# Reshaping a minibinder's interface with a HIRAN domain-containing protein

The surface this minibinder covers lies on a HIRAN domain-containing protein from Bacillota, where helix, strand and loop residues form a largely hydrophobic patch. Charged side chains flank it, and exposed backbone groups offer hydrogen bonds. Nothing here rests on binding measurements: every structure and every effect is a prediction.

Target sequence: MEEKRYFAIVCLNSYFGAKILKPGMNLVLKKEPENEFDAEAIGVYLEPVGKVGYVANSIHTVPRGCCSAGRLYDHFNEQAYGVVRFVLENTAIAEFWEEKPPKSYGQEQELLIIVKSNI

Starting binder, 87 residues: SRMEKKLMTLLVQVENFVPKARIMIKLAKKEGDRDELEWLKILLEAVRKHDRKAIKEMKKRGISTKKAKKLLKQINEIIKKVEKLLQ

Structure prediction before any mutation:
Amino acid sequence: MEEKRYFAIVCLNSYFGAKILKPGMNLVLKKEPENEFDAEAIGVYLEPVGKVGYVANSIHTVPRGCCSAGRLYDHFNEQAYGVVRFVLENTAIAEFWEEKPPKSYGQEQELLIIVKSNI
Amino acid sequence: SRMEKKLMTLLVQVENFVPKARIMIKLAKKEGDRDELEWLKILLEAVRKHDRKAIKEMKKRGISTKKAKKLLKQINEIIKKVEKLLQ
């Protein structure tokens, strides 16, 4: 399928801010069904730091041309992915991937971290 | 409270990050990957800022800052190492 889906990352300033994101970085998306504020909440994760924000899911935060968390929710089971495309002052736009993207920025680093943590 | 849970969650996140950062710096040094070292510095500074904010909030609430301050020392130590490598 040629049509790409995009999402906005919000709440970045509640974690580490947008400055740690660079275009091309791979993200992991994980559902939070226990989230008391949003049953459709999707957390956004970046190795090695962990959770960095959420997928936008309100009329006030979802930009034109982006899918809300609710629109993405049924496209994956436990885990999906993102690739950072644009980094703004307080948000970022990423491409949605149902499967792990090729050319993962942290793929080699992730493997080495796993090896070292087994010591 | 919810704020106390957020502060404890942040400390766990920082605590898990520190050993990963040390490994990534060693690898970036070995490969001569200056772009990776520069990114790691930005990431470490963002984590430091977050830890400092947490310490300030913990003080206001009378929550022990001992663990957060220990992590801050480790982060500062790592930043100095990265800065030296980037000279």

The target patch includes the helical residues Y15, F16 and I20, the loop residue P48 and the strand residue V49. Two binder helices lie across it. Helix 1 places Q13, F17, K20 and M24 along the target stretch from E47 to K51, while helix 2 brings W39, I42, L43, A46, V47 and H50 mainly against the region from Y15 to M25.

Each mutant is made from, and compared with, the template, meaning the best design up to that point.

## L27F

The substitution L27F puts an aromatic ring on binder helix 1, and the modelled interaction stays about the same. Neither leucine nor phenylalanine keeps a consistent contact with the target here, so the added hydrophobic surface apparently has little to lean on. The starting design remains the template.

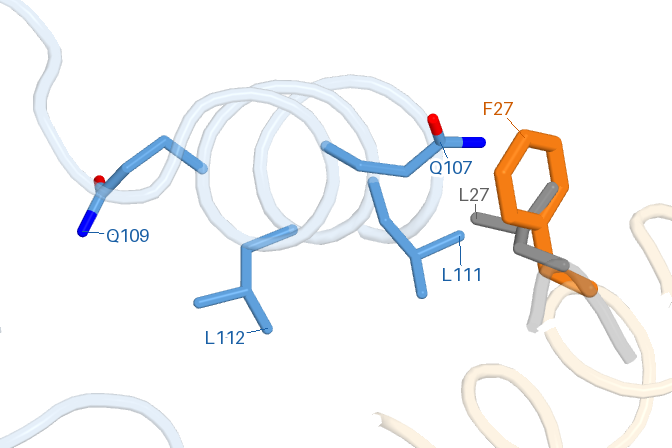
L27F near target Q107, Q109, L111 and L112, with the old side chain in gray, the new one in orange and target residues in blue. Dashes in these pictures mark polar contacts in a single prediction; the text counts only contacts that most of the models share.

## Q13F

With Q13F, also on helix 1, the modelled interaction gets much weaker. The glutamine rests against target F16 and V49 and hydrogen-bonds to the backbone of V49 and K51. A phenylalanine side chain cannot make those bonds and needs more room. Either could explain the loss, though the mutant has no reliable binding position in which to check. The template keeps Q13.

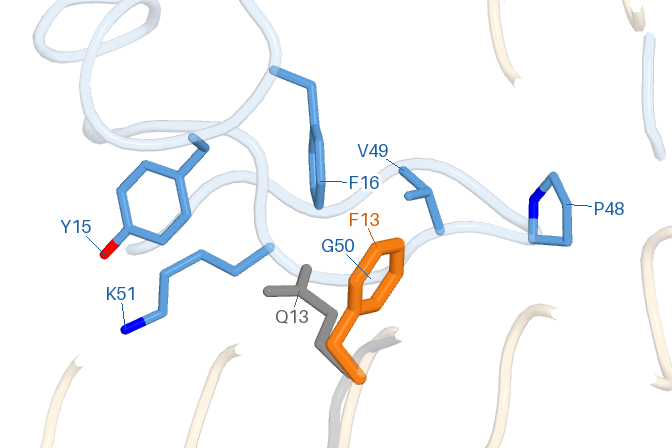
Q13F, laid onto the template's pose, beside target F16, V49 and K51.

## Q13S

Shortening the same residue with Q13S makes the modelled interaction weaker. Serine only grazes target V49, losing both the packing on F16 and the backbone hydrogen bonds. Its hydroxyl can form such bonds in principle, but probably falls short of the partners that glutamine reaches. This substitution is dropped.

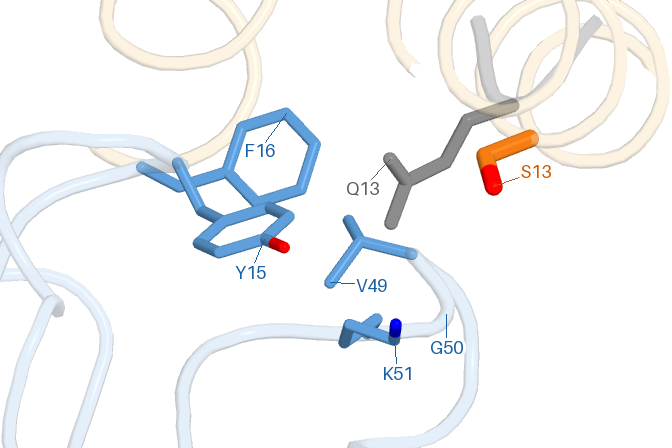
Q13S with target F16, V49, G50 and K51.

## L27R and L43F

This mutant combines L27R on helix 1 with L43F on helix 2, and its modelled interaction is far weaker. In the template, L27 has no lasting target contact, whereas L43 nestles among target I20, P48 and V49. The mutant cannot be placed on the target with confidence. Its central location makes position 43 the likelier cause, but this pair alone cannot separate the effects. Neither substitution is kept.

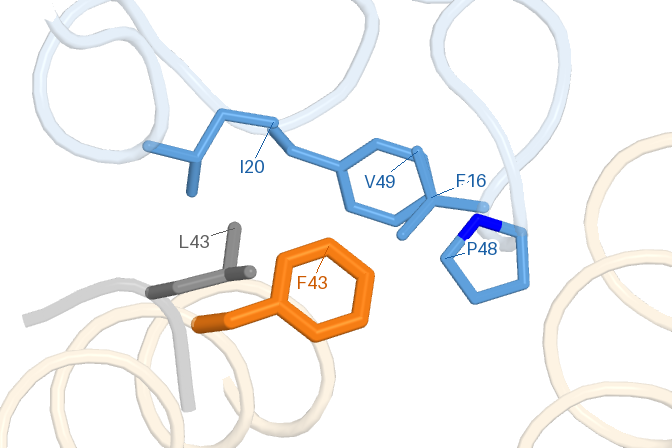
L43F among target F16, I20, P48 and V49.

## W39M

Replacing the helix 2 tryptophan through W39M leaves the modelled interaction roughly unchanged. W39 hydrogen-bonds to the backbone of target I20 and lies against K22 and M25. Methionine instead meets target Y105, and the binder shifts.

Binder D33 and E36 gain salt bridges to target K103, while the bridges from binder R2 to target E36 and from binder K20 to target E47 disappear. Binder I42 trades target K19 for K22. Gains and losses may cancel, so a similar outcome need not mean a similar interface. The template retains W39.

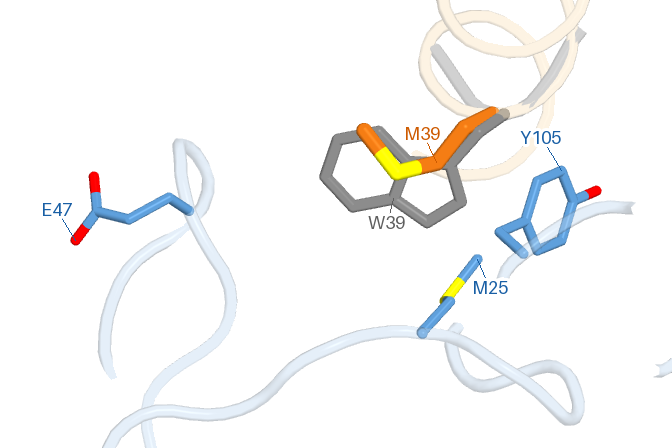
W39M, with the old binder laid onto the new pose, near target M25, E47 and Y105.

## A46M

The modelled interaction weakens sharply when A46M enlarges a side chain on helix 2. Alanine's methyl group sits directly against target F16, and with methionine no dependable bound arrangement emerges. A plausible reading is that the helix passes too close to the target to accommodate a long side chain. A46 stays.

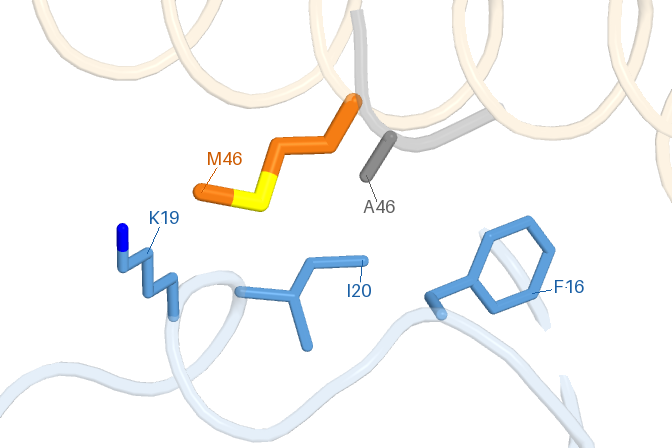
A46M beside target F16, K19 and I20.

## H50Q

Farther along helix 2, H50Q makes the modelled interaction stronger. Histidine and glutamine both hydrogen-bond to the backbone of target Y15 and press against Y15 and F16, so the contacts alone do not explain the gain. The more flexible glutamine may make the same bond with better geometry. This mutant becomes the template.

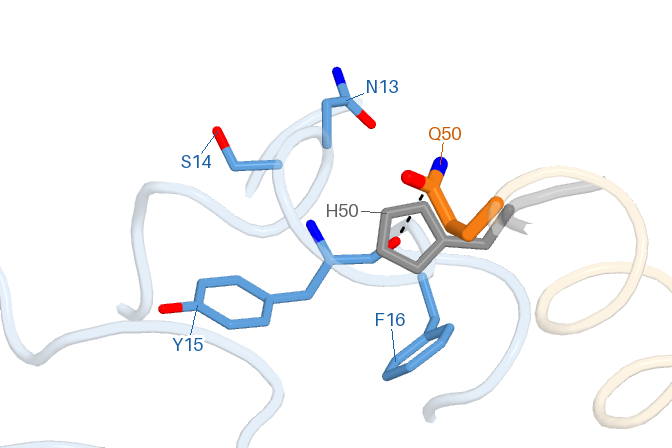
H50Q next to target N13, S14, Y15 and F16.

## L43F and A46R

Introducing L43F and A46R together on helix 2 gives a much weaker modelled interaction. Binder F43 keeps leucine's contacts with target I20 and V49 but exchanges P48 for F16. Binder R46 still touches target F16, adds a hydrogen bond to its backbone and reaches I20. Meanwhile, binder K20 loses its salt bridge with target E47.

New local contacts do not guarantee a better fit, and the extra bulk may disturb how the helices sit. Neither substitution is carried forward.

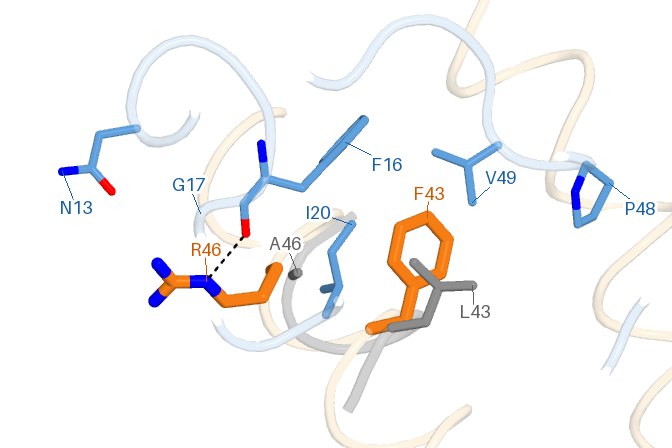
L43F and A46R with target F16, I20, P48 and V49.

## Q13K

Q13K brings a positive charge to helix 1, and the modelled interaction gets far weaker. Lysine gives up glutamine's packing and its bonds to the backbone of target V49 and K51, forming a salt bridge with target E47 instead. The binder moves: its R2 leaves target E36 and F37, and its L10 leaves target F16.

New contacts, including a salt bridge from binder E36 to target K22, do not compensate. With phenylalanine, serine and lysine all faring worse, position 13 seems to need glutamine's particular combination of reach and amide chemistry. The template is unchanged.

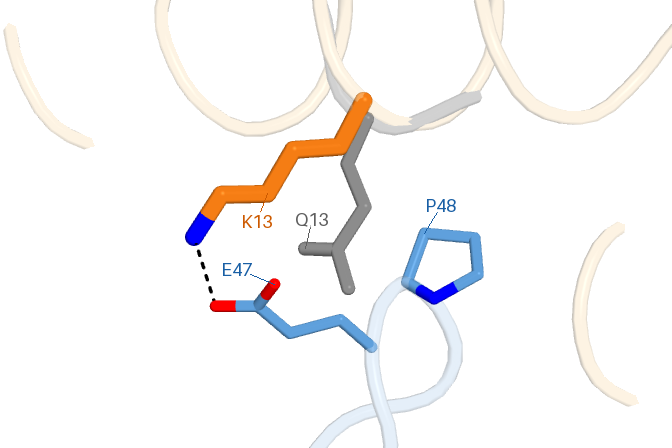
Q13K, with the old binder laid onto the new pose, beside target E47 and P48.

## T9A and D51L

Pairing T9A on helix 1 with D51L on helix 2 strengthens the modelled interaction. Neither position holds a steady contact with the target before or after, so direct contacts offer no explanation. Alanine and leucine generally favor helices more than threonine and aspartate do, which might steady the binder, but neither substitution can be credited alone. Both join H50Q in the template.

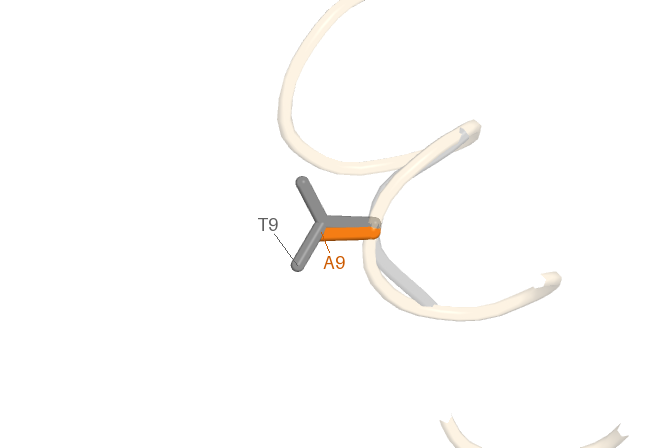
T9A on the binder, with no target residue near enough to be drawn.

## L43F

On its own, L43F makes the modelled interaction much weaker. The ring again touches target F16, I20 and V49 while giving up leucine's contact with P48. The effects spread: binder Q13 stops packing against target V49, binder K20 loses its bridge to target E47, and binder W39 swaps target P48 for V49.

A broad, rigid ring appears to fit poorly where branched leucine sits. L43F is thus harmful enough that it could account for both earlier pairs containing it, although that does not show their other substitutions to be harmless. L43 is retained.

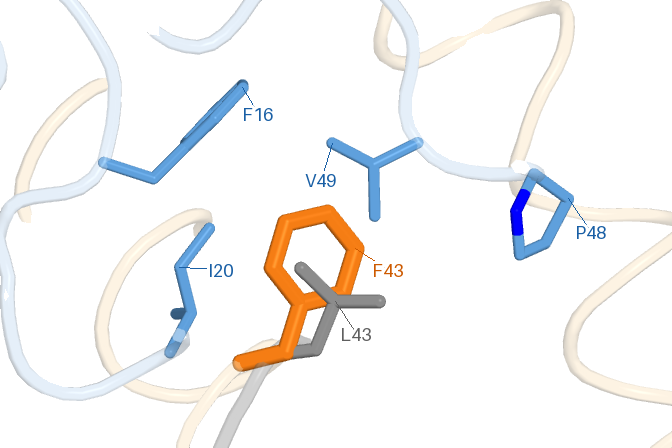
L43F facing target F16, I20, P48 and V49.

## L27F on the updated template

Made in the current background, L27F again has no appreciable effect on the modelled interaction. Leucine now brushes target Q109, and phenylalanine finds no regular partner. Position 27 seems too peripheral for this exchange to matter, and the template keeps leucine.

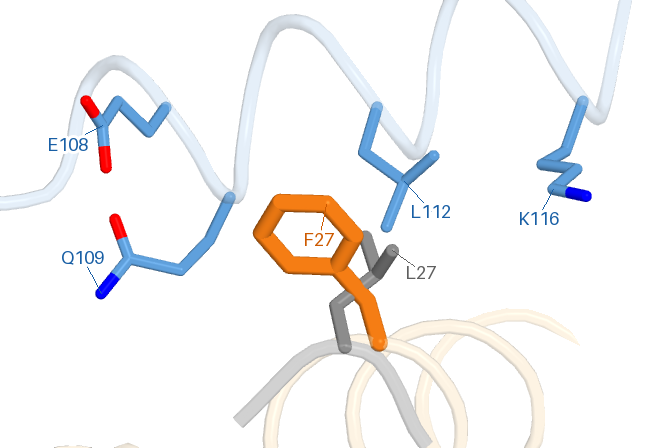
L27F near target E108, Q109, L112 and K116.

## M24S

Trimming a helix 1 side chain with M24S yields a stronger modelled interaction. Methionine lies against target P48, whereas serine scarcely reaches it, and binder Q13 also loses its packing with target V49. These losses do not explain an improvement. Perhaps a small polar residue at the rim lets the rest of the interface settle more comfortably. M24S enters the template.

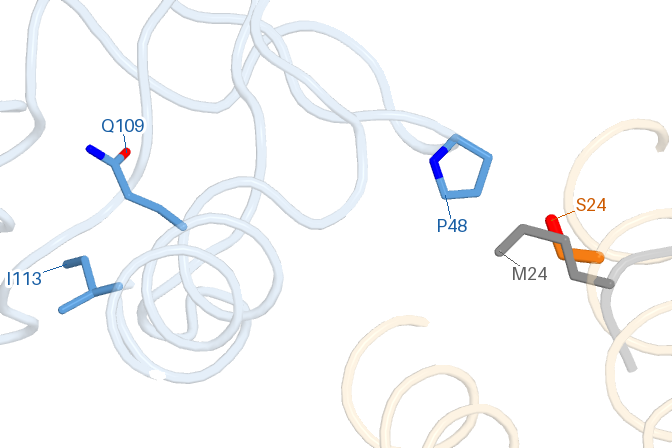
M24S with target P48, Q109 and I113.

## F17W and L43W

When F17W and L43W put a tryptophan on each interface helix, the modelled interaction becomes far weaker. Binder F17 and L43 both cover target P48 and V49, with L43 also meeting I20. The mutant yields no trustworthy pose. Crowding of this shared hydrophobic spot is a reasonable guess, though the pair does not reveal each substitution's share. Both are discarded.

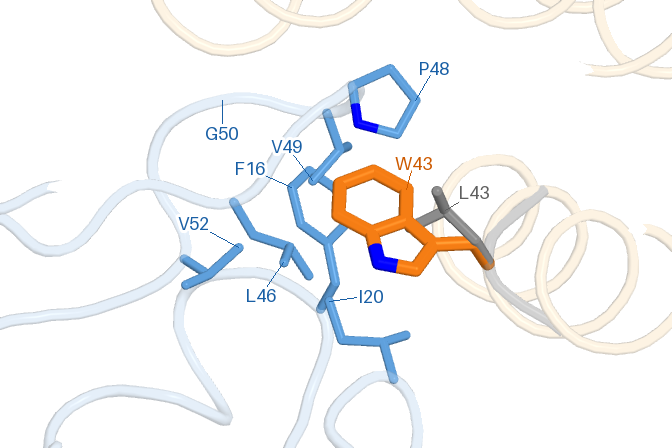
L43W, laid onto the template's pose, among target F16, I20, L46, P48 and V49.

## F17R

A much weaker modelled interaction also follows from F17R. The substitution removes the ring that covers target P48 and V49, and the binder's placement becomes uncertain. Arginine's charged group is costly to bury without a partner, so it probably suits this nonpolar spot poorly. F17 remains in the template.

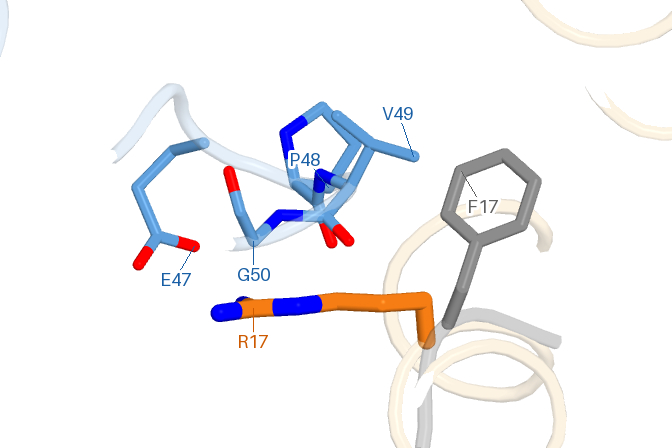
F17R, laid onto the template's pose, by target E47, P48, V49 and G50.

## F17W

F17W alone keeps the position aromatic, and the modelled interaction gets much weaker. Tryptophan still contacts target P48 and V49, but the binder shifts, and its W39 and L43 both lose contact with P48. The larger ring seems to hold its place at its neighbors' expense. Together with F17R, this suggests that size matters here as well as hydrophobicity. The substitution is not kept.

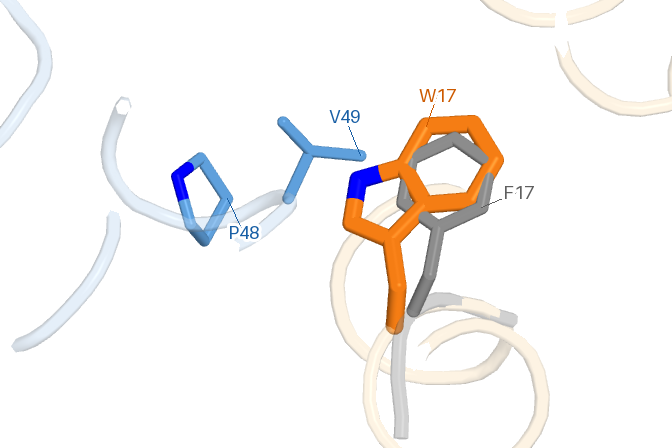
F17W, with the old binder laid onto the new pose, against target P48 and V49.

## The resulting design

The best design carries T9A, M24S, H50Q and D51L. Its modelled interaction is much stronger than that of the starting binder, and its interface is predicted with confidence.

Final sequence: SRMEKKLMALLVQVENFVPKARISIKLAKKEGDRDELEWLKILLEAVRKQLRKAIKEMKKRGISTKKAKKLLKQINEIIKKVEKLLQ

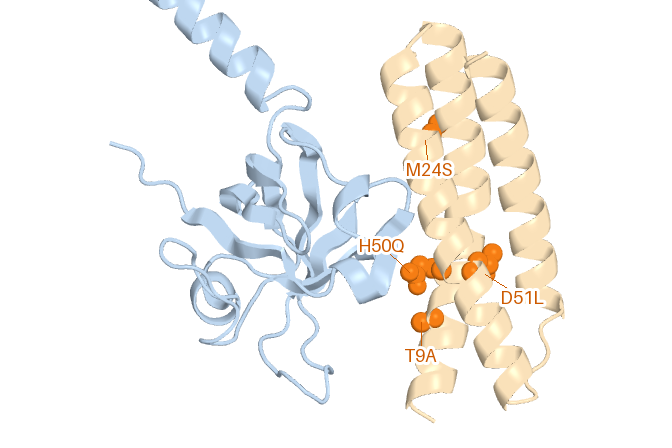
The whole final complex, with the target in pale blue, the binder in pale orange and the side chains changed by T9A, M24S, H50Q and D51L as orange spheres.

## What this target wants from a binder

The predictions favor a closely fitted hydrophobic center: phenylalanine at binder position 17 and leucine at 43 over target P48 and V49, with L43 also reaching I20. Binder L10 and V47 lie against target F16, and position 46 fares best as a small alanine.

Around this center, they favor side chains that hydrogen-bond to the target backbone: glutamine at 13 for target V49 and K51, and glutamine at 50 for target Y15. Binder W39 does likewise at target I20, although methionine performs comparably in a shifted pose. Binder K20 supplies a salt bridge to target E47. Toward the edges, serine is preferred to methionine at 24, A9 and L51 help as a pair, and position 27 accepts leucine or phenylalanine.

The changes to avoid, according to the predictions, are a larger ring or arginine at 17, aromatic bulk at 43, a long side chain at 46, and loss of the glutamine at 13.